The binder covered a surface of the target, a DUF2158 domain-containing protein from Alphaproteobacteria, made up of a long N-terminal loop, a short internal loop, and a helix and strand segments near the C-terminus. The binder was an antibody Fv. Nothing was measured in a laboratory: every structure and every effect came from computational prediction.

Target sequence: MNETPWHMAYVEESKPDTYAPGAIVTLVTDGPDMAVIDHCAACNMVTVCWFDQNGYNEQVLPVEVLIDI

Starting design: VH: QVQLVQSGAEVKKPGSSVKVSCKASGGSVNFQYASWVRQAPGQGLEWMGWILIKYGLTNYAQKFQGRVIITADESSNTAYMELNSLKSEDTAVYYCAKLLLLYGTTRESSDTFFMNIWGQGTMVTVSS VL: DIVLTQTPLSLPVSLGDQASISCRSSQSLLDRKGDNSLHWYLQKPGQSPKLLIYKASDRASGVPDRFSGSGSGTDFTLKISRVEAEDLGVYFCSQSFQLRGITFGAGTKLELK

In silico complex, binder last:
Amino acid sequence: MNETPWHMAYVEESKPDTYAPGAIVTLVTDGPDMAVIDHCAACNMVTVCWFDQNGYNEQVLPVEVLIDI
Amino acid sequence: QVQLVQSGAEVKKPGSSVKVSCKASGGSVNFQYASWVRQAPGQGLEWMGWILIKYGLTNYAQKFQGRVIITADESSNTAYMELNSLKSEDTAVYYCAKLLLLYGTTRESSDTFFMNIWGQGTMVTVSS
Amino acid sequence: DIVLTQTPLSLPVSLGDQASISCRSSQSLLDRKGDNSLHWYLQKPGQSPKLLIYKASDRASGVPDRFSGSGSGTDFTLKISRVEAEDLGVYFCSQSFQLRGITFGAGTKLELK
């Protein structure tokens, strides 16, 4: 019997769901809250928008740099 | 299952630098984020920083900002941690970990980070 | 930085005992979706840490169900219903609520009386 049967404990990886329009995301490296406009799952890109002191902003970002918290 | 294998123990003089490697292997490897954590003898865990490997994006703990450099080579599934201007206080075991971004579902759970799989650790001893 | 305070720092037990370990956060770890960014790790003697519990109460795959996590906001608890020899070591809580400031508690050493 292995004395440490769960020393290989882990969590299965997940794939990002397609973000619905209006979902709120931010950057993994810290950034503004941004609203999703569109998510192209085939190209792994998300169009986001936000308002700040410079007005309206819109960007297309890889899904990997975004988090929904 | 994925395994993280770190480079061997190092003995360094004060003022020098050390670079520790962490290679992911085995299973269906998805080494998206690497995190570095150290543990001085008899002490607790201290987070140093992480890297999003594909894009080279880093976050460093404020304590190590300016002294630590975390890099990666996506093609070899290897992350690196370099600590400069070593002092005796830097004597510790240095761990790499796979930092898992676990994606939530819409409206039911958040995306979250945690150290999913840890390397075996690399002892770095700084003495004159 | 978010400070995590673990109590007790040392927890002597006999095998088969129930054990309870506390982690208190200097600020709430509860996000807007109701998840807590609080995780538990076990470091057995001479080994690297390994994940036990994520998001306060979710067990990692392969972790026995005698481990349970609970709590929300600032107060969290890890319980072991029947301590086994393989459970001995140092338990750390950790928070990832601040992506640029991941922190750990000081640890709780679970050891035999």

Numbering was sequential along each chain and followed no antibody scheme. Binder residues are marked VH or VL, and unmarked residues belong to the target.

## Design 1: VH L101R

When it came to VH L101R, predicted binding got better. In CDR-H3, the leucine had rested against the target's Ile67, whereas the arginine hydrogen-bonded to the backbone of Glu64 and Leu66. A long side chain tipped with donors probably suited these carbonyls, although a salt bridge from VH Lys54 to Glu64 disappeared. This design became the running best.

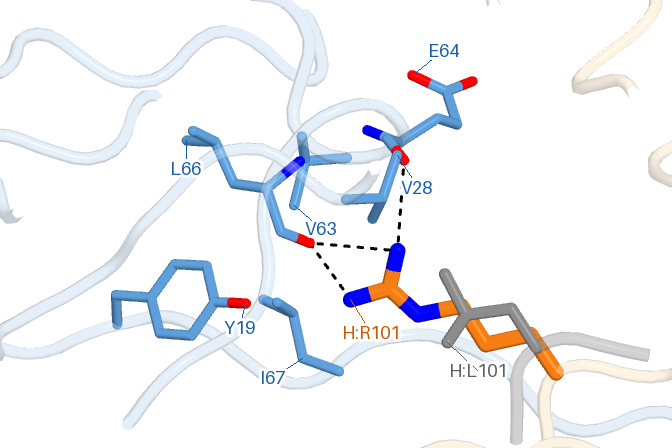
VH L101R near Glu64, Leu66 and Ile67, with the old side chain gray, the new one orange and target residues blue. These views use one predicted model apiece and draw its polar contacts as dashes; the text counts only contacts that most of the models share.

## Design 2: VH N59W

With VH N59W in place, the target was predicted to be engaged better than by the running best. This CDR-H2 position gave up a hydrogen bond to the Val28 backbone but extended its packing from Thr29 to Asp30. The broad indole ring plausibly covered the internal loop more fully, and the replacement was carried forward.

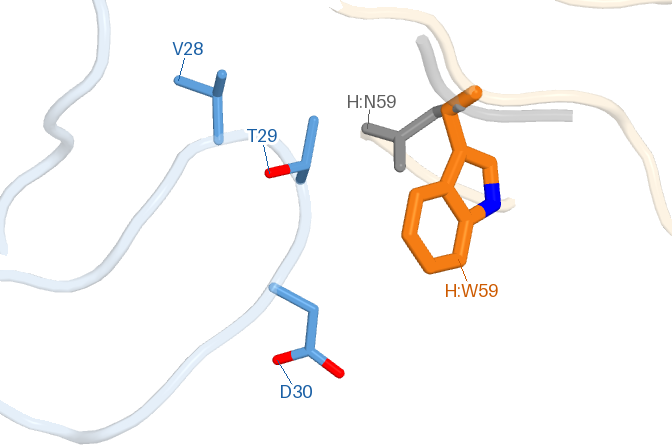
VH N59W beside the target's Val28, Thr29 and Asp30.

## Design 3: VL D58N

The binder with VL D58N was expected to bind about as avidly as the running best. Neither side chain at this CDR-L2 position made a persistent contact with the target, which probably explained why losing the charge mattered little. The aspartate stayed.

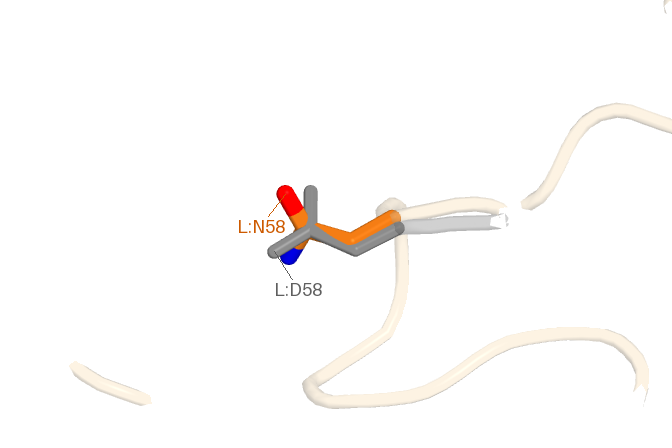
VL D58N, with no target residue near enough to be drawn.

## Design 4: VH Y33D and VL L99F

After VH Y33D and VL L99F, predicted binding deteriorated sharply. Both original residues had only grazed Val28, with the tyrosine also brushing Glu64. The variant could not be placed reliably on the target, so its contacts offered no explanation. A new carboxylate near Glu64 may have been unfavorable, but neither replacement was tested alone. Both were discarded.

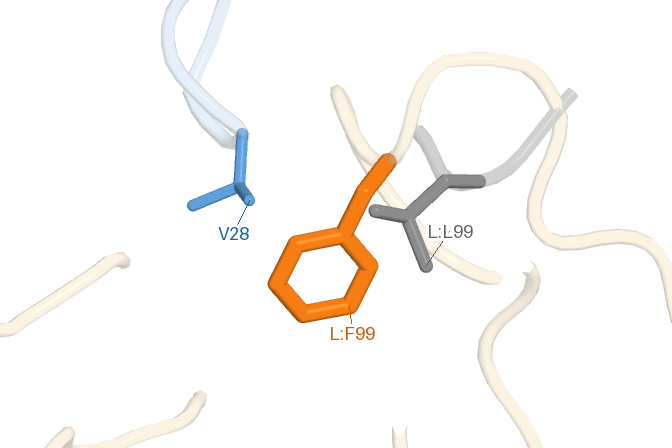
VL L99F beside the target's Val28.

## Design 5: VH L100G

In the case of VH L100G, modelled binding got worse. The CDR-H3 leucine had lain against Val11 and Glu13, while glycine hardly reached Glu13. Removing the side chain probably cost nonpolar contact and may have loosened the loop, since VH Thr106 also lost its hydrogen bonds to Asp17 and Thr18. Leucine was retained.

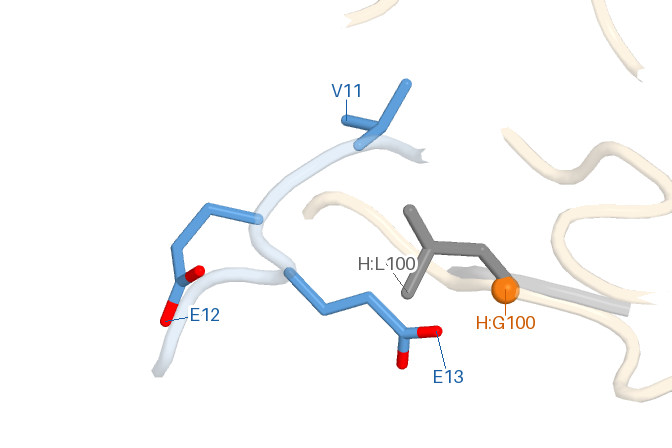
VH L100G beside the target's Val11, Glu12 and Glu13.

## Design 6: VH L100N and VL Y54W

With VH L100N and VL Y54W in place, computed engagement was poorer than for the running best. Asparagine exchanged the leucine's packing for a hydrogen bond to the Val11 backbone, while the framework tryptophan met Val11 as the tyrosine had. Together with the glycine result, this suggested a need for nonpolar bulk at VH position 100, though the tryptophan may have contributed. Neither was kept.

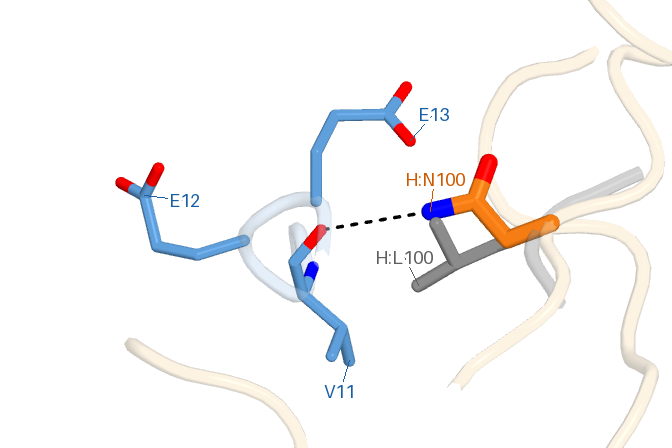
VH L100N near the target's Val11, Glu12 and Glu13.

## Design 7: VL R32K

The binder with VL R32K was predicted to hold the target about as avidly as the running best. The CDR-L1 arginine had hydrogen-bonded to the Ile69 backbone, and the shorter lysine found no lasting partner. That bond to the target's terminal residue therefore seemed dispensable. The running best was unchanged.

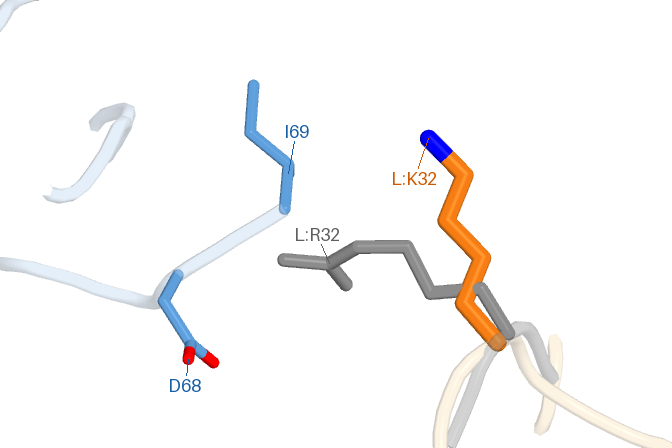
VL R32K near the target's Asp68 and Ile69.

## Design 8: VL L99Y

After VL L99Y, predicted binding remained comparable. Where the CDR-L3 leucine had only brushed Val28, tyrosine settled against Val28 and Ile67. However, the neighboring VL Arg100 lost its hydrogen bonds to the backbone of Leu27 and Val28, so gains and losses may have cancelled. The tyrosine was not adopted.

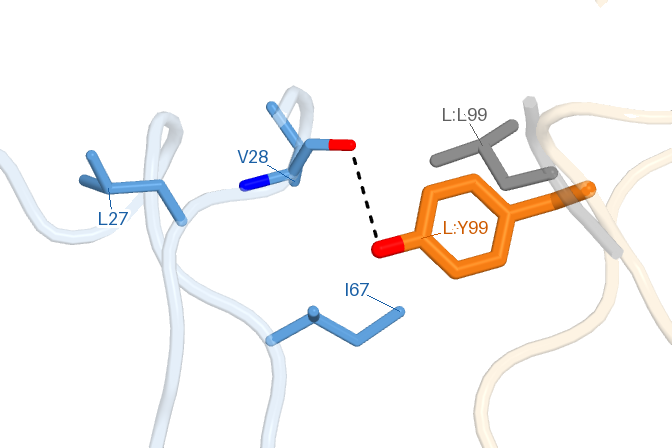
VL L99Y beside the target's Leu27, Val28 and Ile67.

## Design 9: VH D111R and VH F113D

When it came to VH D111R and VH F113D, predicted binding got far worse. Arginine removed a negative charge close to Asp68 and leaned on Ile67, but the new aspartate lost the phenylalanine's contact with Ile67. Trading an aromatic ring for a charge beside this hydrophobic residue was a plausible cause, although the two CDR-H3 effects could not be separated. Both were dropped.

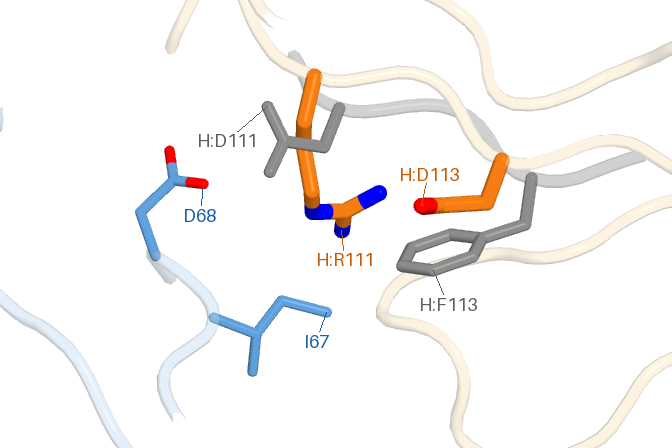
VH D111R and VH F113D near the target's Ile67 and Asp68.

## Design 10: VH R101I

With VH R101I in place, the target was predicted to be engaged less well than by the running best. Isoleucine made no stable target contact, and its side chain could not supply the hydrogen bonds to the Glu64 and Leu66 backbone. Arginine had now outperformed two aliphatic residues, supporting a role for polar reach, and it stayed.

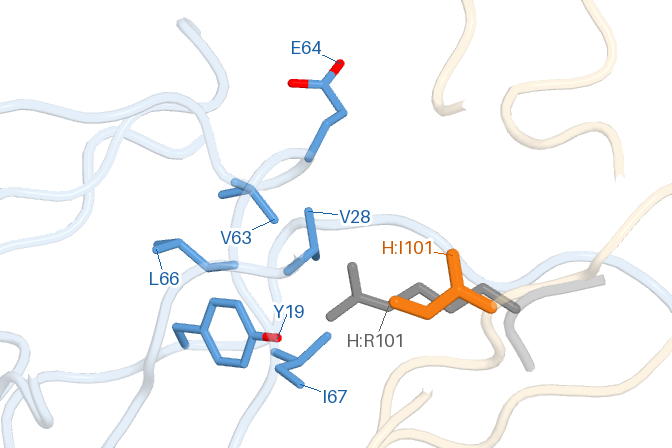
VH R101I near the target's Glu64, Leu66 and Ile67.

## Design 11: VH Y55K and VH L102H

The binder with VH Y55K and VH L102H was expected to bind far less avidly than the running best. The CDR-H2 tyrosine had covered Pro62, Glu64 and Val65 and hydrogen-bonded to Glu64, whereas the CDR-H3 leucine had merely skimmed the N-terminal loop. Loss of the ring seemed the likelier cause, but the replacements came together and yielded no trustworthy bound structure. Neither was retained.

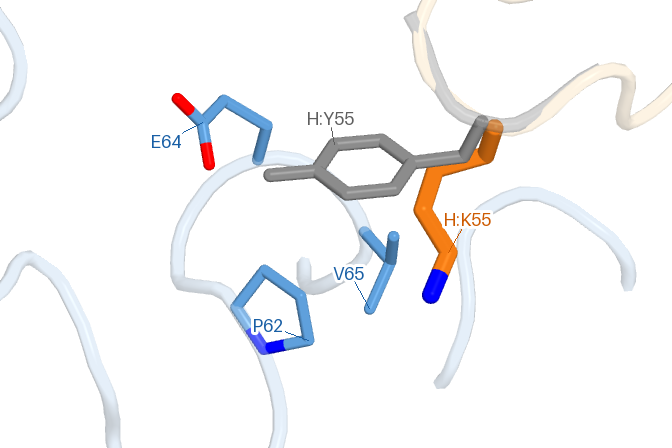
VH Y55K, laid onto the earlier design's pose, beside the target's Pro62, Glu64 and Val65.

## Design 12: VH L52V and VH T106A

After VH L52V and VH T106A, computed binding deteriorated. In CDR-H2, the shorter valine scarcely reached Val65, against which leucine had packed. In CDR-H3, alanine lost the threonine's hydrogen bonds to Asp17 and Thr18. Either shortening could have been responsible, and both were set aside.

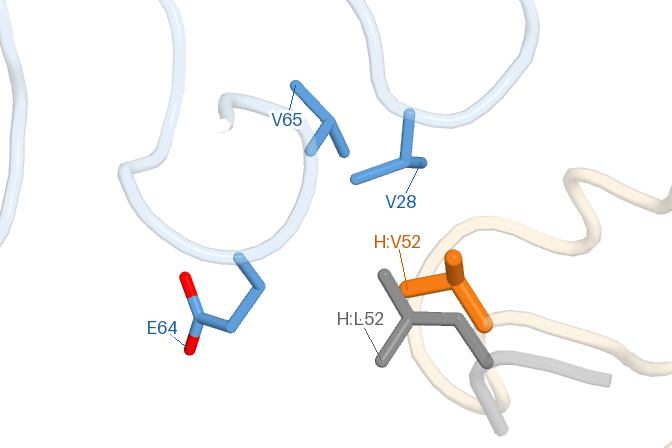
VH L52V near the target's Val28, Glu64 and Val65.

## Design 13: VH Y103L

As for VH Y103L, predicted binding got much worse. The CDR-H3 tyrosine had stretched along Ser14, Lys15 and Pro16, with its backbone hydrogen-bonded to Ser14. Leucine preserved only the Pro16 contact, suggesting that hydrophobicity alone could not replace the ring's length and flat face. Tyrosine was kept.

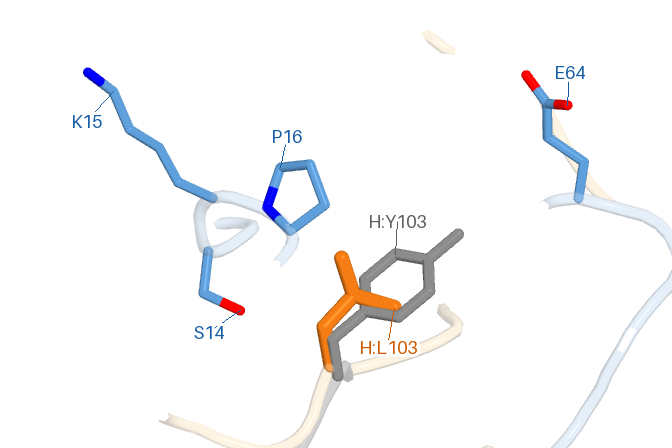
VH Y103L beside the target's Ser14, Lys15 and Pro16.

## Design 14: VH D111P

With VH D111P in place, modelled engagement was worse than for the running best. Proline removed the like-charge pairing with Asp68 and rested on Ile67, yet VH Thr106 lost its hydrogen bonds to Asp17 and Thr18. Proline's constrained backbone may have reshaped CDR-H3, outweighing any electrostatic relief. The aspartate remained.

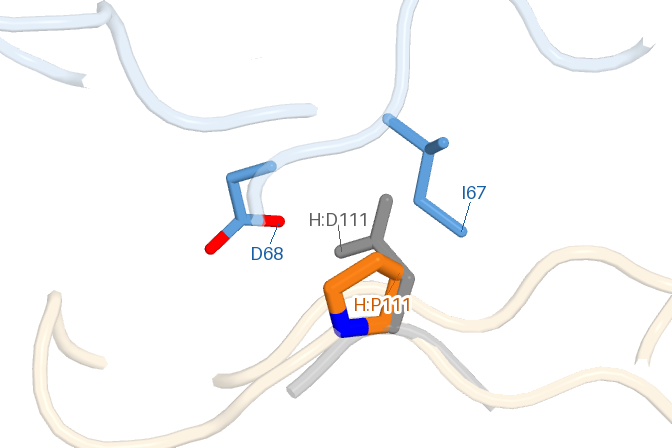
VH D111P near the target's Ile67 and Asp68.

## Design 15: VL L99I and VL R100H

The binder with VL L99I and VL R100H was expected to bind more avidly than the running best. Isoleucine, like leucine, only grazed Val28. Histidine kept the hydrogen bond to the Val28 backbone and the packing against Asp30, but lost the arginine's Asp30 salt bridge and its contacts with Leu27 and Thr29. These contacts did not explain the gain, and neither CDR-L3 replacement could be credited alone. Both were carried forward.

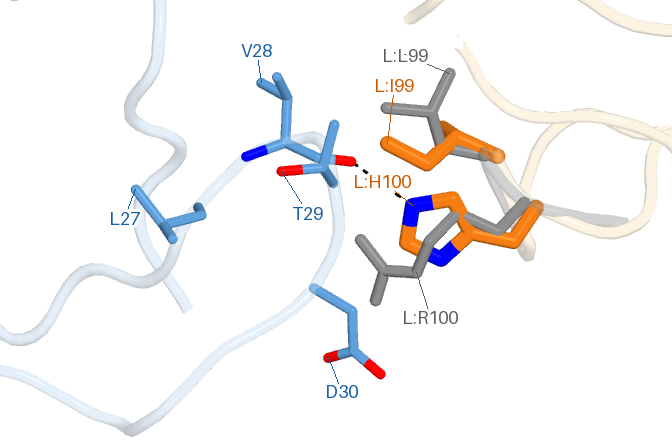
VL R100H and VL L99I beside the target's Leu27, Val28, Thr29 and Asp30.

## The resulting interface

Design 15 was the best overall, combining VH L101R, VH N59W, VL L99I and VL R100H. It was predicted to bind far better than the starting design, and its interface was modelled with confidence.

Final design: VH: QVQLVQSGAEVKKPGSSVKVSCKASGGSVNFQYASWVRQAPGQGLEWMGWILIKYGLTWYAQKFQGRVIITADESSNTAYMELNSLKSEDTAVYYCAKLLRLYGTTRESSDTFFMNIWGQGTMVTVSS VL: DIVLTQTPLSLPVSLGDQASISCRSSQSLLDRKGDNSLHWYLQKPGQSPKLLIYKASDRASGVPDRFSGSGSGTDFTLKISRVEAEDLGVYFCSQSFQIHGITFGAGTKLELK

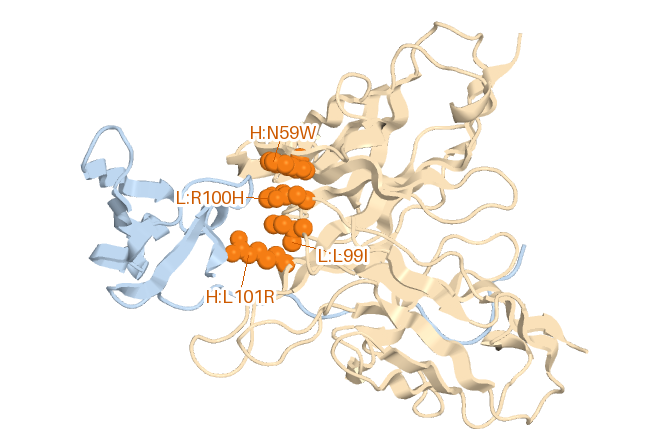
The final complex, with the target pale blue, the binder pale orange and side chains that differ from the start as orange spheres.

The predictions favored a long hydrogen-bond donor at VH position 101 for the backbone of Glu64 and Leu66, and a broad aromatic at VH position 59 over Thr29 and Asp30. Along the target's N-terminal loop, they favored VH Tyr103 against Ser14 to Pro16 and the nonpolar VH Leu100 against Val11 and Glu13. Paired replacements gave less direct support for the rings of VH Tyr55 and VH Phe113, for keeping VH Leu52 and VH Thr106, and for VL Ile99 with VL His100. VL framework residues around Trp6 were never varied.

The predictions disfavored shrinking the side chains that lay along the N-terminal loop, placing an aliphatic residue at VH position 101, and putting proline at VH position 111. Every design that exchanged an interface aromatic for a charged residue was also predicted to bind far worse, although each carried a second replacement.